# Minibinder substitutions against a DUF6916 protein

The target is a DUF6916 domain-containing protein from Gammaproteobacteria, or possibly one domain of it.

Target sequence: MEKYNFETLSTLLGQTLRTRVDDTEVEVEILDVARTATHGDKWDAFALYLKHQNDDVMFNQGIYEFSHPELGTAQLFVSPNSHEELEIIFSRRIQPQSEQ

Starting minibinder, 91 residues: SLSPMAQFKLTIAGMKANAKEGAKEMAKVKGNDNLALKELFAGHFHDIMVQLLVKAMEIVKDDPEQYQKMKSMHDEAIDGKFYGALMAEAQ

The two are predicted to dock like this:
Amino acid sequence: MEKYNFETLSTLLGQTLRTRVDDTEVEVEILDVARTATHGDKWDAFALYLKHQNDDVMFNQGIYEFSHPELGTAQLFVSPNSHEELEIIFSRRIQPQSEQ
Amino acid sequence: SLSPMAQFKLTIAGMKANAKEGAKEMAKVKGNDNLALKELFAGHFHDIMVQLLVKAMEIVKDDPEQYQKMKSMHDEAIDGKFYGALMAEAQ
Repeated sequence: MEKYNFETLSTLLGQTLRTRVDDTEVEVEILDVARTATHGDKWDAFALYLKHQNDDVMFNQGIYEFSHPELGTAQLFVSPNSHEELEIIFSRRIQPQSEQ
Repeated sequence: SLSPMAQFKLTIAGMKANAKEGAKEMAKVKGNDNLALKELFAGHFHDIMVQLLVKAMEIVKDDPEQYQKMKSMHDEAIDGKFYGALMAEAQ
């Protein structure tokens, strides 16, 4: 999960993540990584955009497990934008500077 | 037909209702390992709420009273009011 961050994912554009939908292994391309309007002093926020081309697979909004050799394995909340494009939003609260 | 602001208010209300129902379903998931999933869920809808409020401020940018109302709601969301409510519902 820690490796699924803005800087690391931005270095992997065009690479693929592996996931599973029902009994089907699916590869999805890392299409883009973009900061959201939530991002700022209080939130480390970005959206991960994924693309797939498998006509036999239908993603629904929900939790899917993804893997990549450099990122490892993580369960992520997926929101489909279309049949082919998936969105995963990360919003991590930034702790006040004095937290020790 | 509805005005853009009326349509946005309906969209926000629907999203809030769906998010709160989802939080109740997340509360049924037990175990320490589920905190990260609950945070992902809450973070997702938190970001959607912020994006919707940014759009609302754009729609009403020429109406100072409405703009300040939407900006106040936006600032509360950024402070984590909606996120915290979802986390509380999901525990």

The site lies mostly on target strands, which present hydrophobic W43, I63, F77 and I89 along with S91 and R93. Target loops add T36, T38 and K42. The binder's second helix covers most of this surface, while its third and fourth helices meet target W43.

All structures and effects on binding here are computed estimates, presumably reasonable but not measured. Each candidate is built from the current lead, the best design so far, and compared with it. Substitution positions always refer to the binder.

## Around target W43, F77 and R93

The first candidate has F to L at position 45, G to Y at position 80 and Y to H at position 83. With these in place, binding is expected to fall sharply relative to the start. Binder Y83 originally rests against target W43, while binder F45 and G80 only graze the site. The candidate cannot be placed reliably. A smaller ring at 83 or new bulk in the loop at 80 could be responsible.

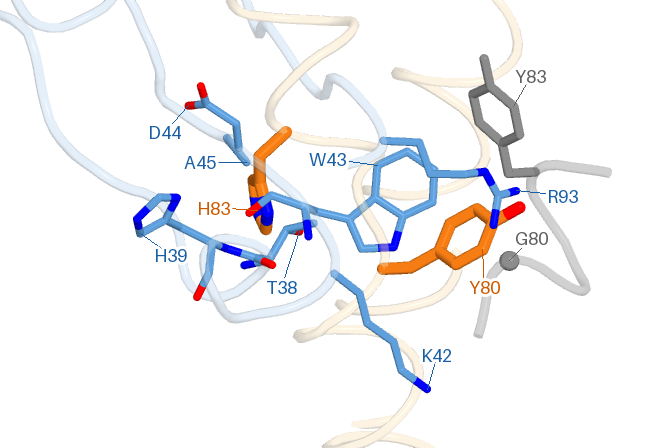
Y to H at position 83 and G to Y at position 80 are overlaid on the earlier pose near target K42, W43 and R93, with old side chains gray, new ones orange and target residues blue. Only one of the repeated predictions is pictured each time, with dashes for its possible hydrogen bonds; some don't hold up in repeat predictions, and the text doesn't count them.

After L to K at position 2 and Y to E at position 83, predicted binding is much weaker. Binder L2 has no steady contact to lose, which casts suspicion on removing the ring beside target W43. No dependable complex emerges to check this, and the effect may depend on the surrounding sequence.

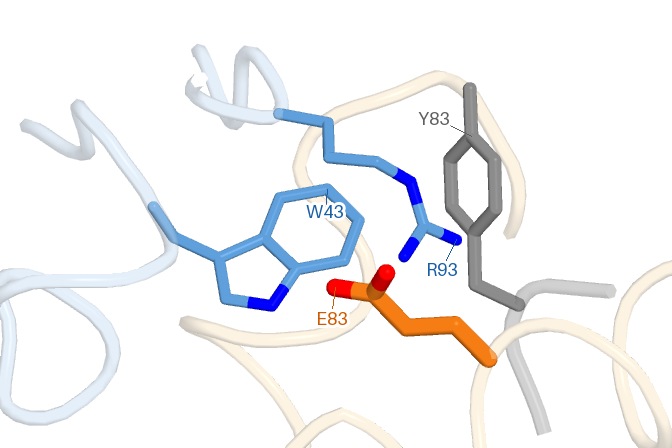
Y to E at position 83 is overlaid on the earlier pose beside target W43 and R93.

Taken as a pair, F to V at position 41 and D to P at position 47 may well give far looser binding, as modelled. In the start, binder F41 lies against target F77, and binder D47 hydrogen bonds to target T36 and T38. The candidate finds no convincing placement. Proline is the likelier cause, since it cannot make those bonds and tends to break a helix.

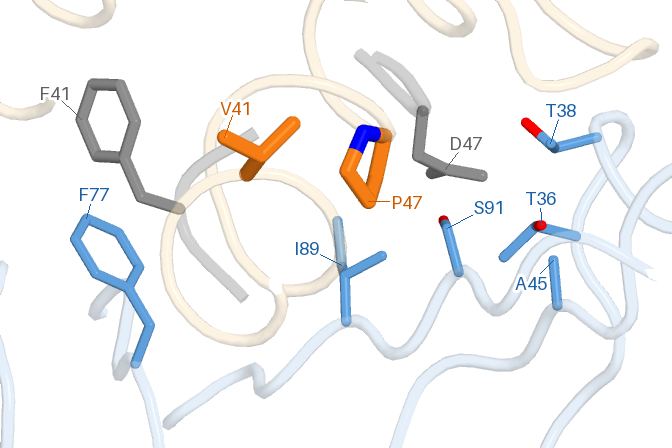
D to P at position 47 and F to V at position 41 are overlaid on the earlier pose near target T36, T38 and F77.

Carrying V to L at position 29 and G to D at position 84, the modelled complex appears more stable than the start. Neither original residue has a steady contact. Binder D84, on the fourth helix, now forms a salt bridge with target R93, binder L29 brushes target I63, and binder L40 gains packing against target L76 and F90. The charge pair is a plausible source of the gain, though it is not tested separately. This candidate becomes the current lead.

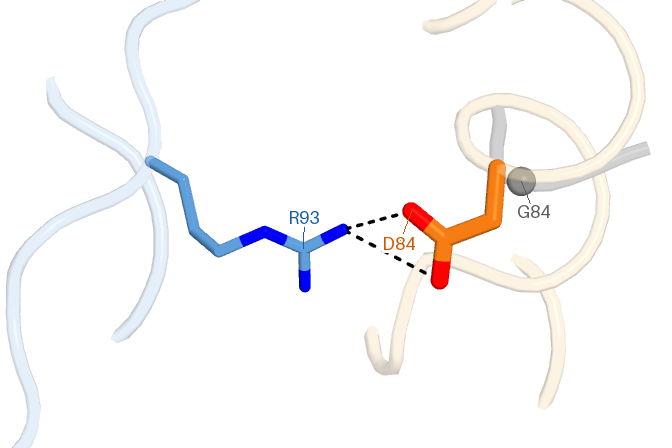
G to D at position 84 is shown with target R93.

## The second helix across the target strands

For L to F at position 37, D to H at position 47 and Y to H at position 83, the computed outcome is strongly negative for binding. Binder F37 keeps target I63 and trades target Q75 for F77, and binder H83 still meets target W43. Binder H47 stays against target T36 and I89 but loses the hydrogen bonds to target T36 and T38, whose hydroxyls probably suit a short carboxylate better.

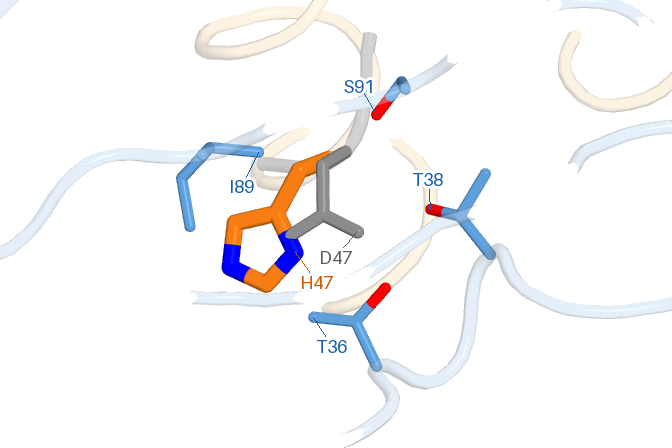
D to H at position 47 is shown with target T36, T38, I89 and S91.

After F to V at position 41, H to F at position 44 and Y to E at position 83, predicted binding is stronger. The smaller binder V41 still reaches target F77, and binder F44 adds target S79 to its packing with target F77 and I89. Binder E83 keeps target W43 and gains a salt bridge to target R93. Elsewhere, binder N34 gains a hydrogen bond to target Q75, and binder I48 settles against target I89.

All three substitutions enter the current lead. Binder V41 and E83 each appear in an earlier, much poorer candidate, so a combination's result need not apply to each of its members.

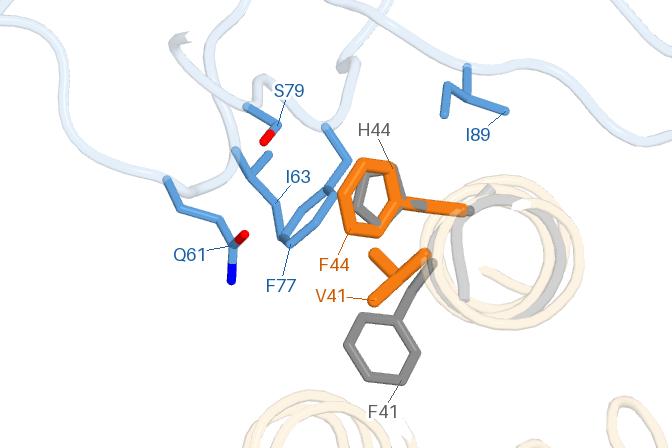
H to F at position 44 and F to V at position 41 are shown with target F77, S79 and I89.

Taken together, L to F at position 37, L to E at position 40 and I to V at position 78 may well loosen binding greatly, according to the prediction. The candidate has no reliable pose. In the current lead, binder L40 nestles among target L76, F77 and F90, where burying a charge would probably be costly. Changes to binder L37, by target I63, and binder I78, by target W43, may also contribute.

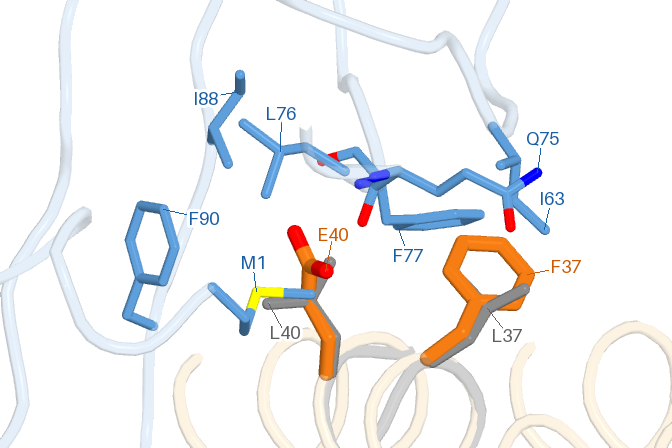
L to E at position 40 and L to F at position 37 are overlaid on the earlier pose near target I63, L76, F77 and F90.

With E to L at position 25, H to M at position 46 and D to E at position 84, the modelled complex appears far less stable than the current lead. Its geometry is uncertain. The substitutions may disturb the packing of binder H46 against target W43, or the salt bridge from binder D84 to target R93, since glutamate keeps the charge but changes the reach.

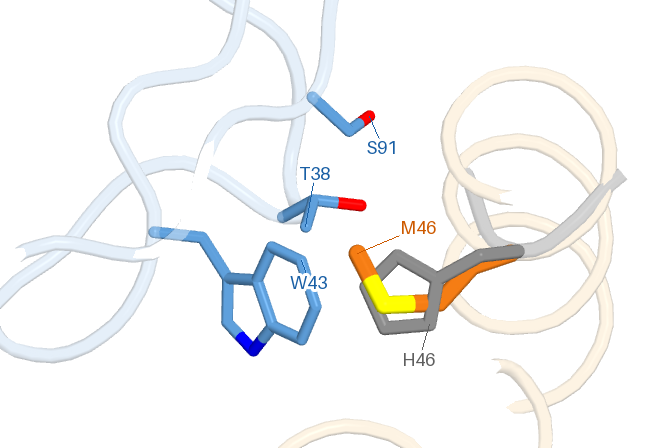
H to M at position 46 is overlaid on the earlier pose near target T38, W43 and S91.

## Target S91 and the threonine loop

For G to S at position 43, I to L at position 48 and V to W at position 54, the computed effect on binding is strongly negative. In the current lead, binder G43 hydrogen bonds through its backbone to target S91, binder I48 contacts target I89, and binder V54 skims target A37. No trustworthy pose results, but the close approach at position 43 may leave little room for a side chain.

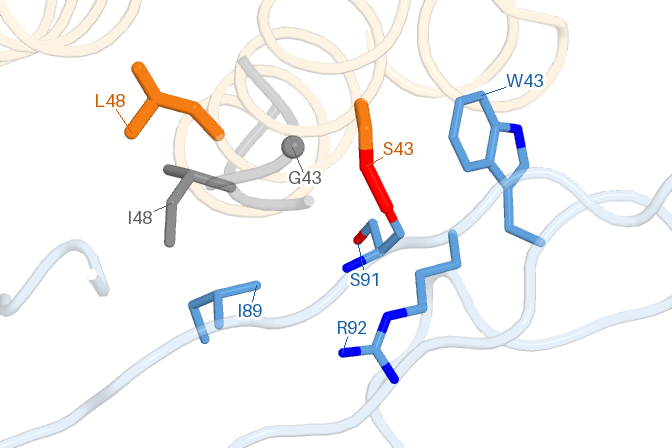
G to S at position 43 and I to L at position 48 are shown with target W43, I89 and S91.

Binding after G to D at position 43 and E to S at position 83 is predicted to be much weaker. Again the binder cannot be placed with confidence. Aspartate could crowd target S91, and serine cannot replace the salt bridge from binder E83 to target R93.

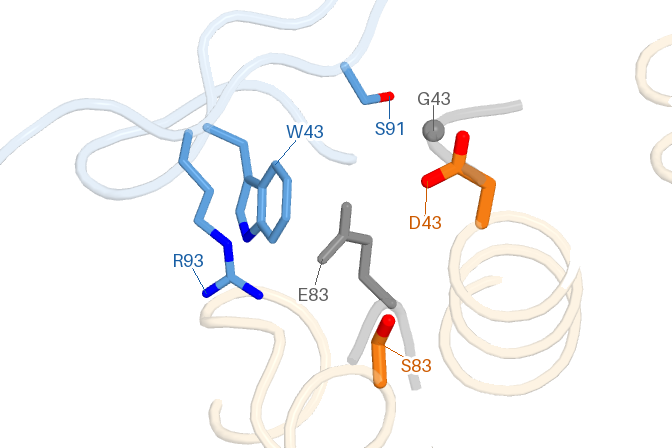
G to D at position 43 and E to S at position 83 are overlaid on the earlier pose near target W43, S91 and R93.

The candidate with E to V at position 25, F to W at position 44 and V to R at position 50 may well bind far less tightly, as modelled. The binder adopts a different pose. Its W44 has none of phenylalanine's steady contacts, and its R50 meets target W43 and hydrogen bonds to target S91, whereas valine sat against target T38. The larger side chains may not fit the original arrangement.

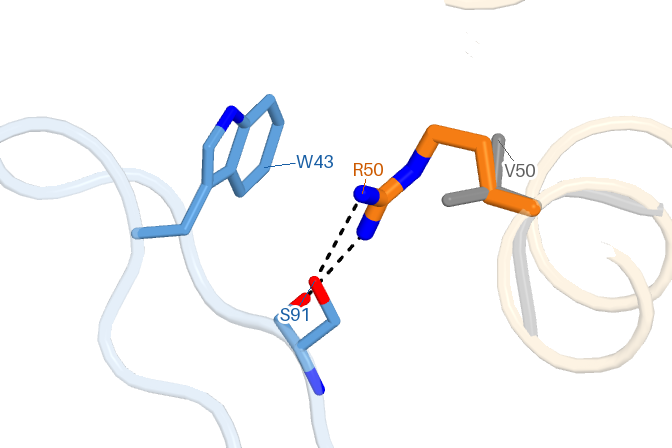
V to R at position 50 is shown near target W43 and S91, with the old binder overlaid on the new pose.

Carrying L to Y at position 40 and D to Q at position 47, the predicted complex appears far less stable. Binder Y40 keeps target L76 and F90, loses target F77, and gains contact with target M1 and a hydrogen bond to target R92. Binder Q47 retains the bonds to target T36 and T38. These contacts do not readily explain so large a drop, although bulk at 40 or altered length and charge at 47 could matter.

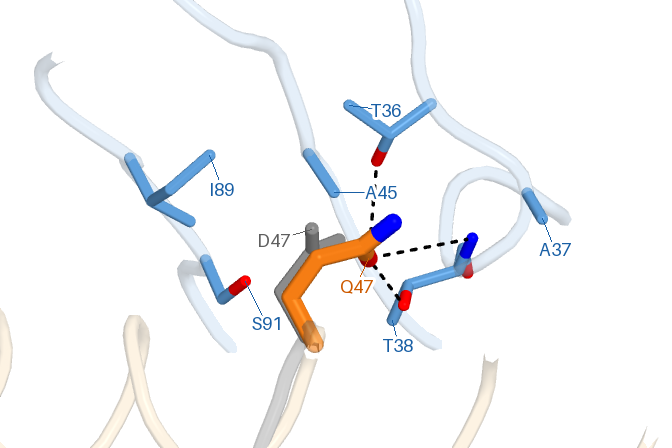
D to Q at position 47 is shown with target T36, T38 and I89.

## The patch around target F77

For V to Y at position 41, F to Y at position 44 and V to Y at position 54, the computed outcome is heavily unfavorable. No clear binding arrangement emerges. Binder V41 and F44 both lean on target F77 in the current lead, so tyrosines there may crowd each other or bury unpaired hydroxyls.

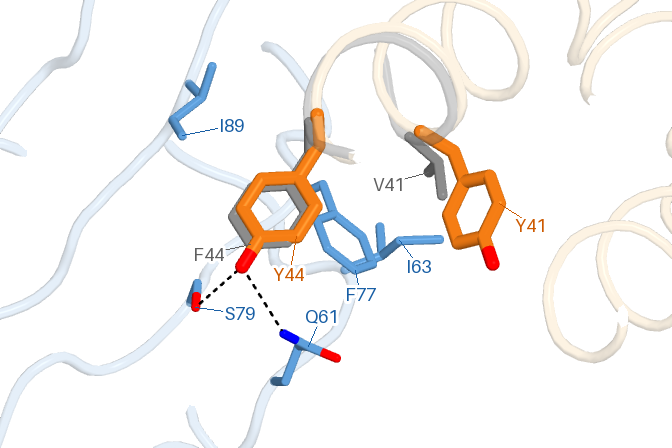
F to Y at position 44 and V to Y at position 41 are shown with target F77, S79 and I89.

Once L to N at position 40 and V to F at position 41 are introduced, binding is expected to decrease. Binder N40 hydrogen bonds to the backbone of target F77 and I89 but keeps only target L76 among leucine's packing partners. Binder F41 still contacts target F77, while binder N34 loses its bond to target Q75 and binder I48 leaves target I89. The losses seem to outweigh the new bonds.

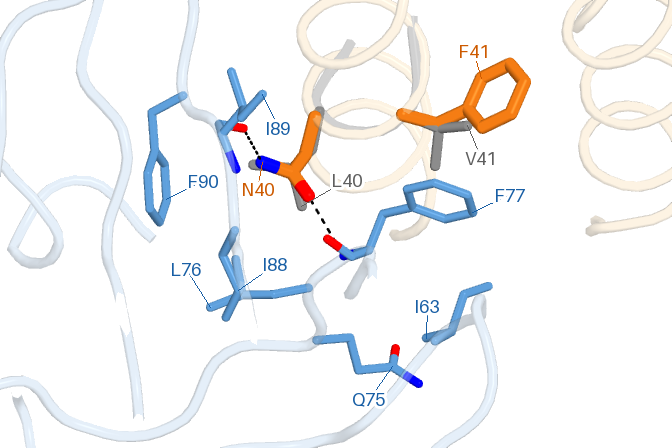
L to N at position 40 and V to F at position 41 are shown with target L76, F77, I89 and F90.

After L to Q at position 40 and E to Y at position 83, predicted binding is stronger. Binder Q40 bonds to the backbone of target F77 and I89 while preserving contact with target L76, F77 and F90. One methylene longer than asparagine, glutamine seems able to do both jobs. Binder Y83 rests on target W43, giving up the salt bridge to target R93. Their separate contributions are unknown, and both pass into the current lead.

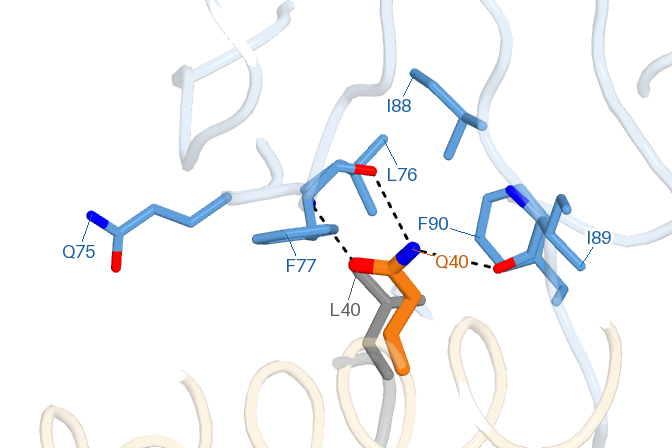
L to Q at position 40 is shown with target L76, F77, I89 and F90.

## Between target K42 and F77

Taken together, V to L at position 41 and G to L at position 43 may well make binding much looser, by the prediction. Binder L41 keeps target F77. Binder L43 presses against target W43 and S91, but the backbone hydrogen bond to that serine disappears, as does the bond from binder N34 to target Q75. This again suggests that a side chain at 43 obstructs close approach.

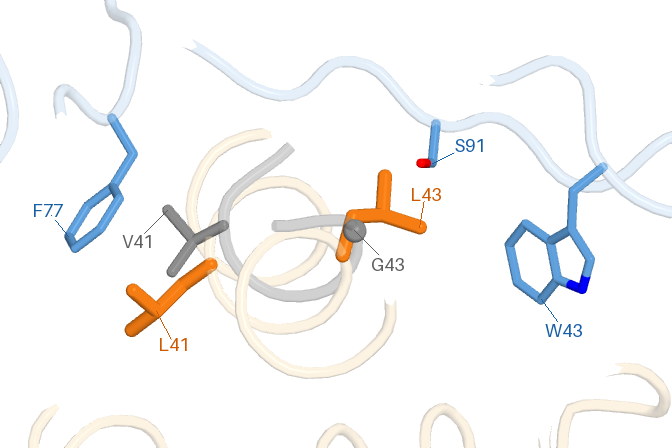
G to L at position 43 and V to L at position 41 are shown with target W43, F77 and S91.

Carrying I to V at position 78 and D to E at position 79, the modelled complex appears about as stable as the current lead. On the third helix, binder V78 loses packing with target W43 but keeps its backbone bond to it. Binder E79 retains the salt bridge to target K42 and adds a backbone bond to target R93. These changes may offset each other, and neither is carried forward.

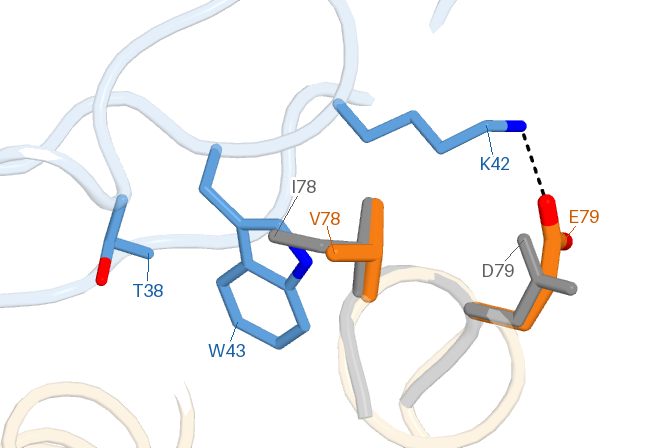
I to V at position 78 and D to E at position 79 are shown with target T38, K42 and W43.

For E to D at position 21, F to H at position 44 and A to V at position 77, the computed outcome is roughly flat. Positions 21 and 77 lose only glancing contacts. Binder H44 keeps target F77 and I89 but not S79, suggesting that either ring can serve here. The current lead is unchanged.

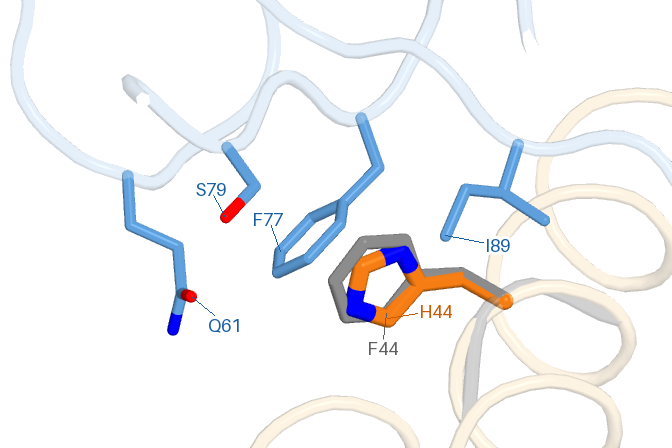
F to H at position 44 is shown with target Q61, F77, S79 and I89.

## The whole interface

The best design overall carries V to L at position 29, L to Q at position 40, F to V at position 41, H to F at position 44 and G to D at position 84. Its interface is modelled with confidence, and its predicted binding is far better than the start's.

Final sequence: SLSPMAQFKLTIAGMKANAKEGAKEMAKLKGNDNLALKEQVAGFFHDIMVQLLVKAMEIVKDDPEQYQKMKSMHDEAIDGKFYDALMAEAQ

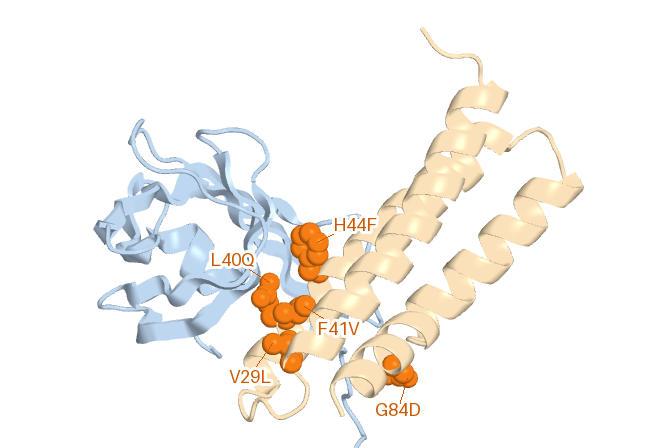
The final complex is shown with the target pale blue, the binder pale orange and side chains that differ from the start as orange spheres.

Every candidate combines substitutions, so preferences at single positions are inferences. The predictions favor a second helix lying close against the target strands, with glycine at 43 beside target S91 and aspartate at 47 bonding to target T36 and T38. Around target F77, they favor glutamine at 40 for both packing and backbone bonds, compact hydrophobic residues at 37 and 41, and phenylalanine or histidine at 44.

Beyond that helix, they favor isoleucine or valine at 78 and tyrosine at 83 by target W43, although glutamate at 83 can also serve. Acidic residues at 79 and 84, preferably aspartate at 84, complement target K42 and R93. The predictions argue against adding a side chain at 43, replacing aspartate at 47, putting a charge or large ring at 40, and enlarging the residues at 44 or 50.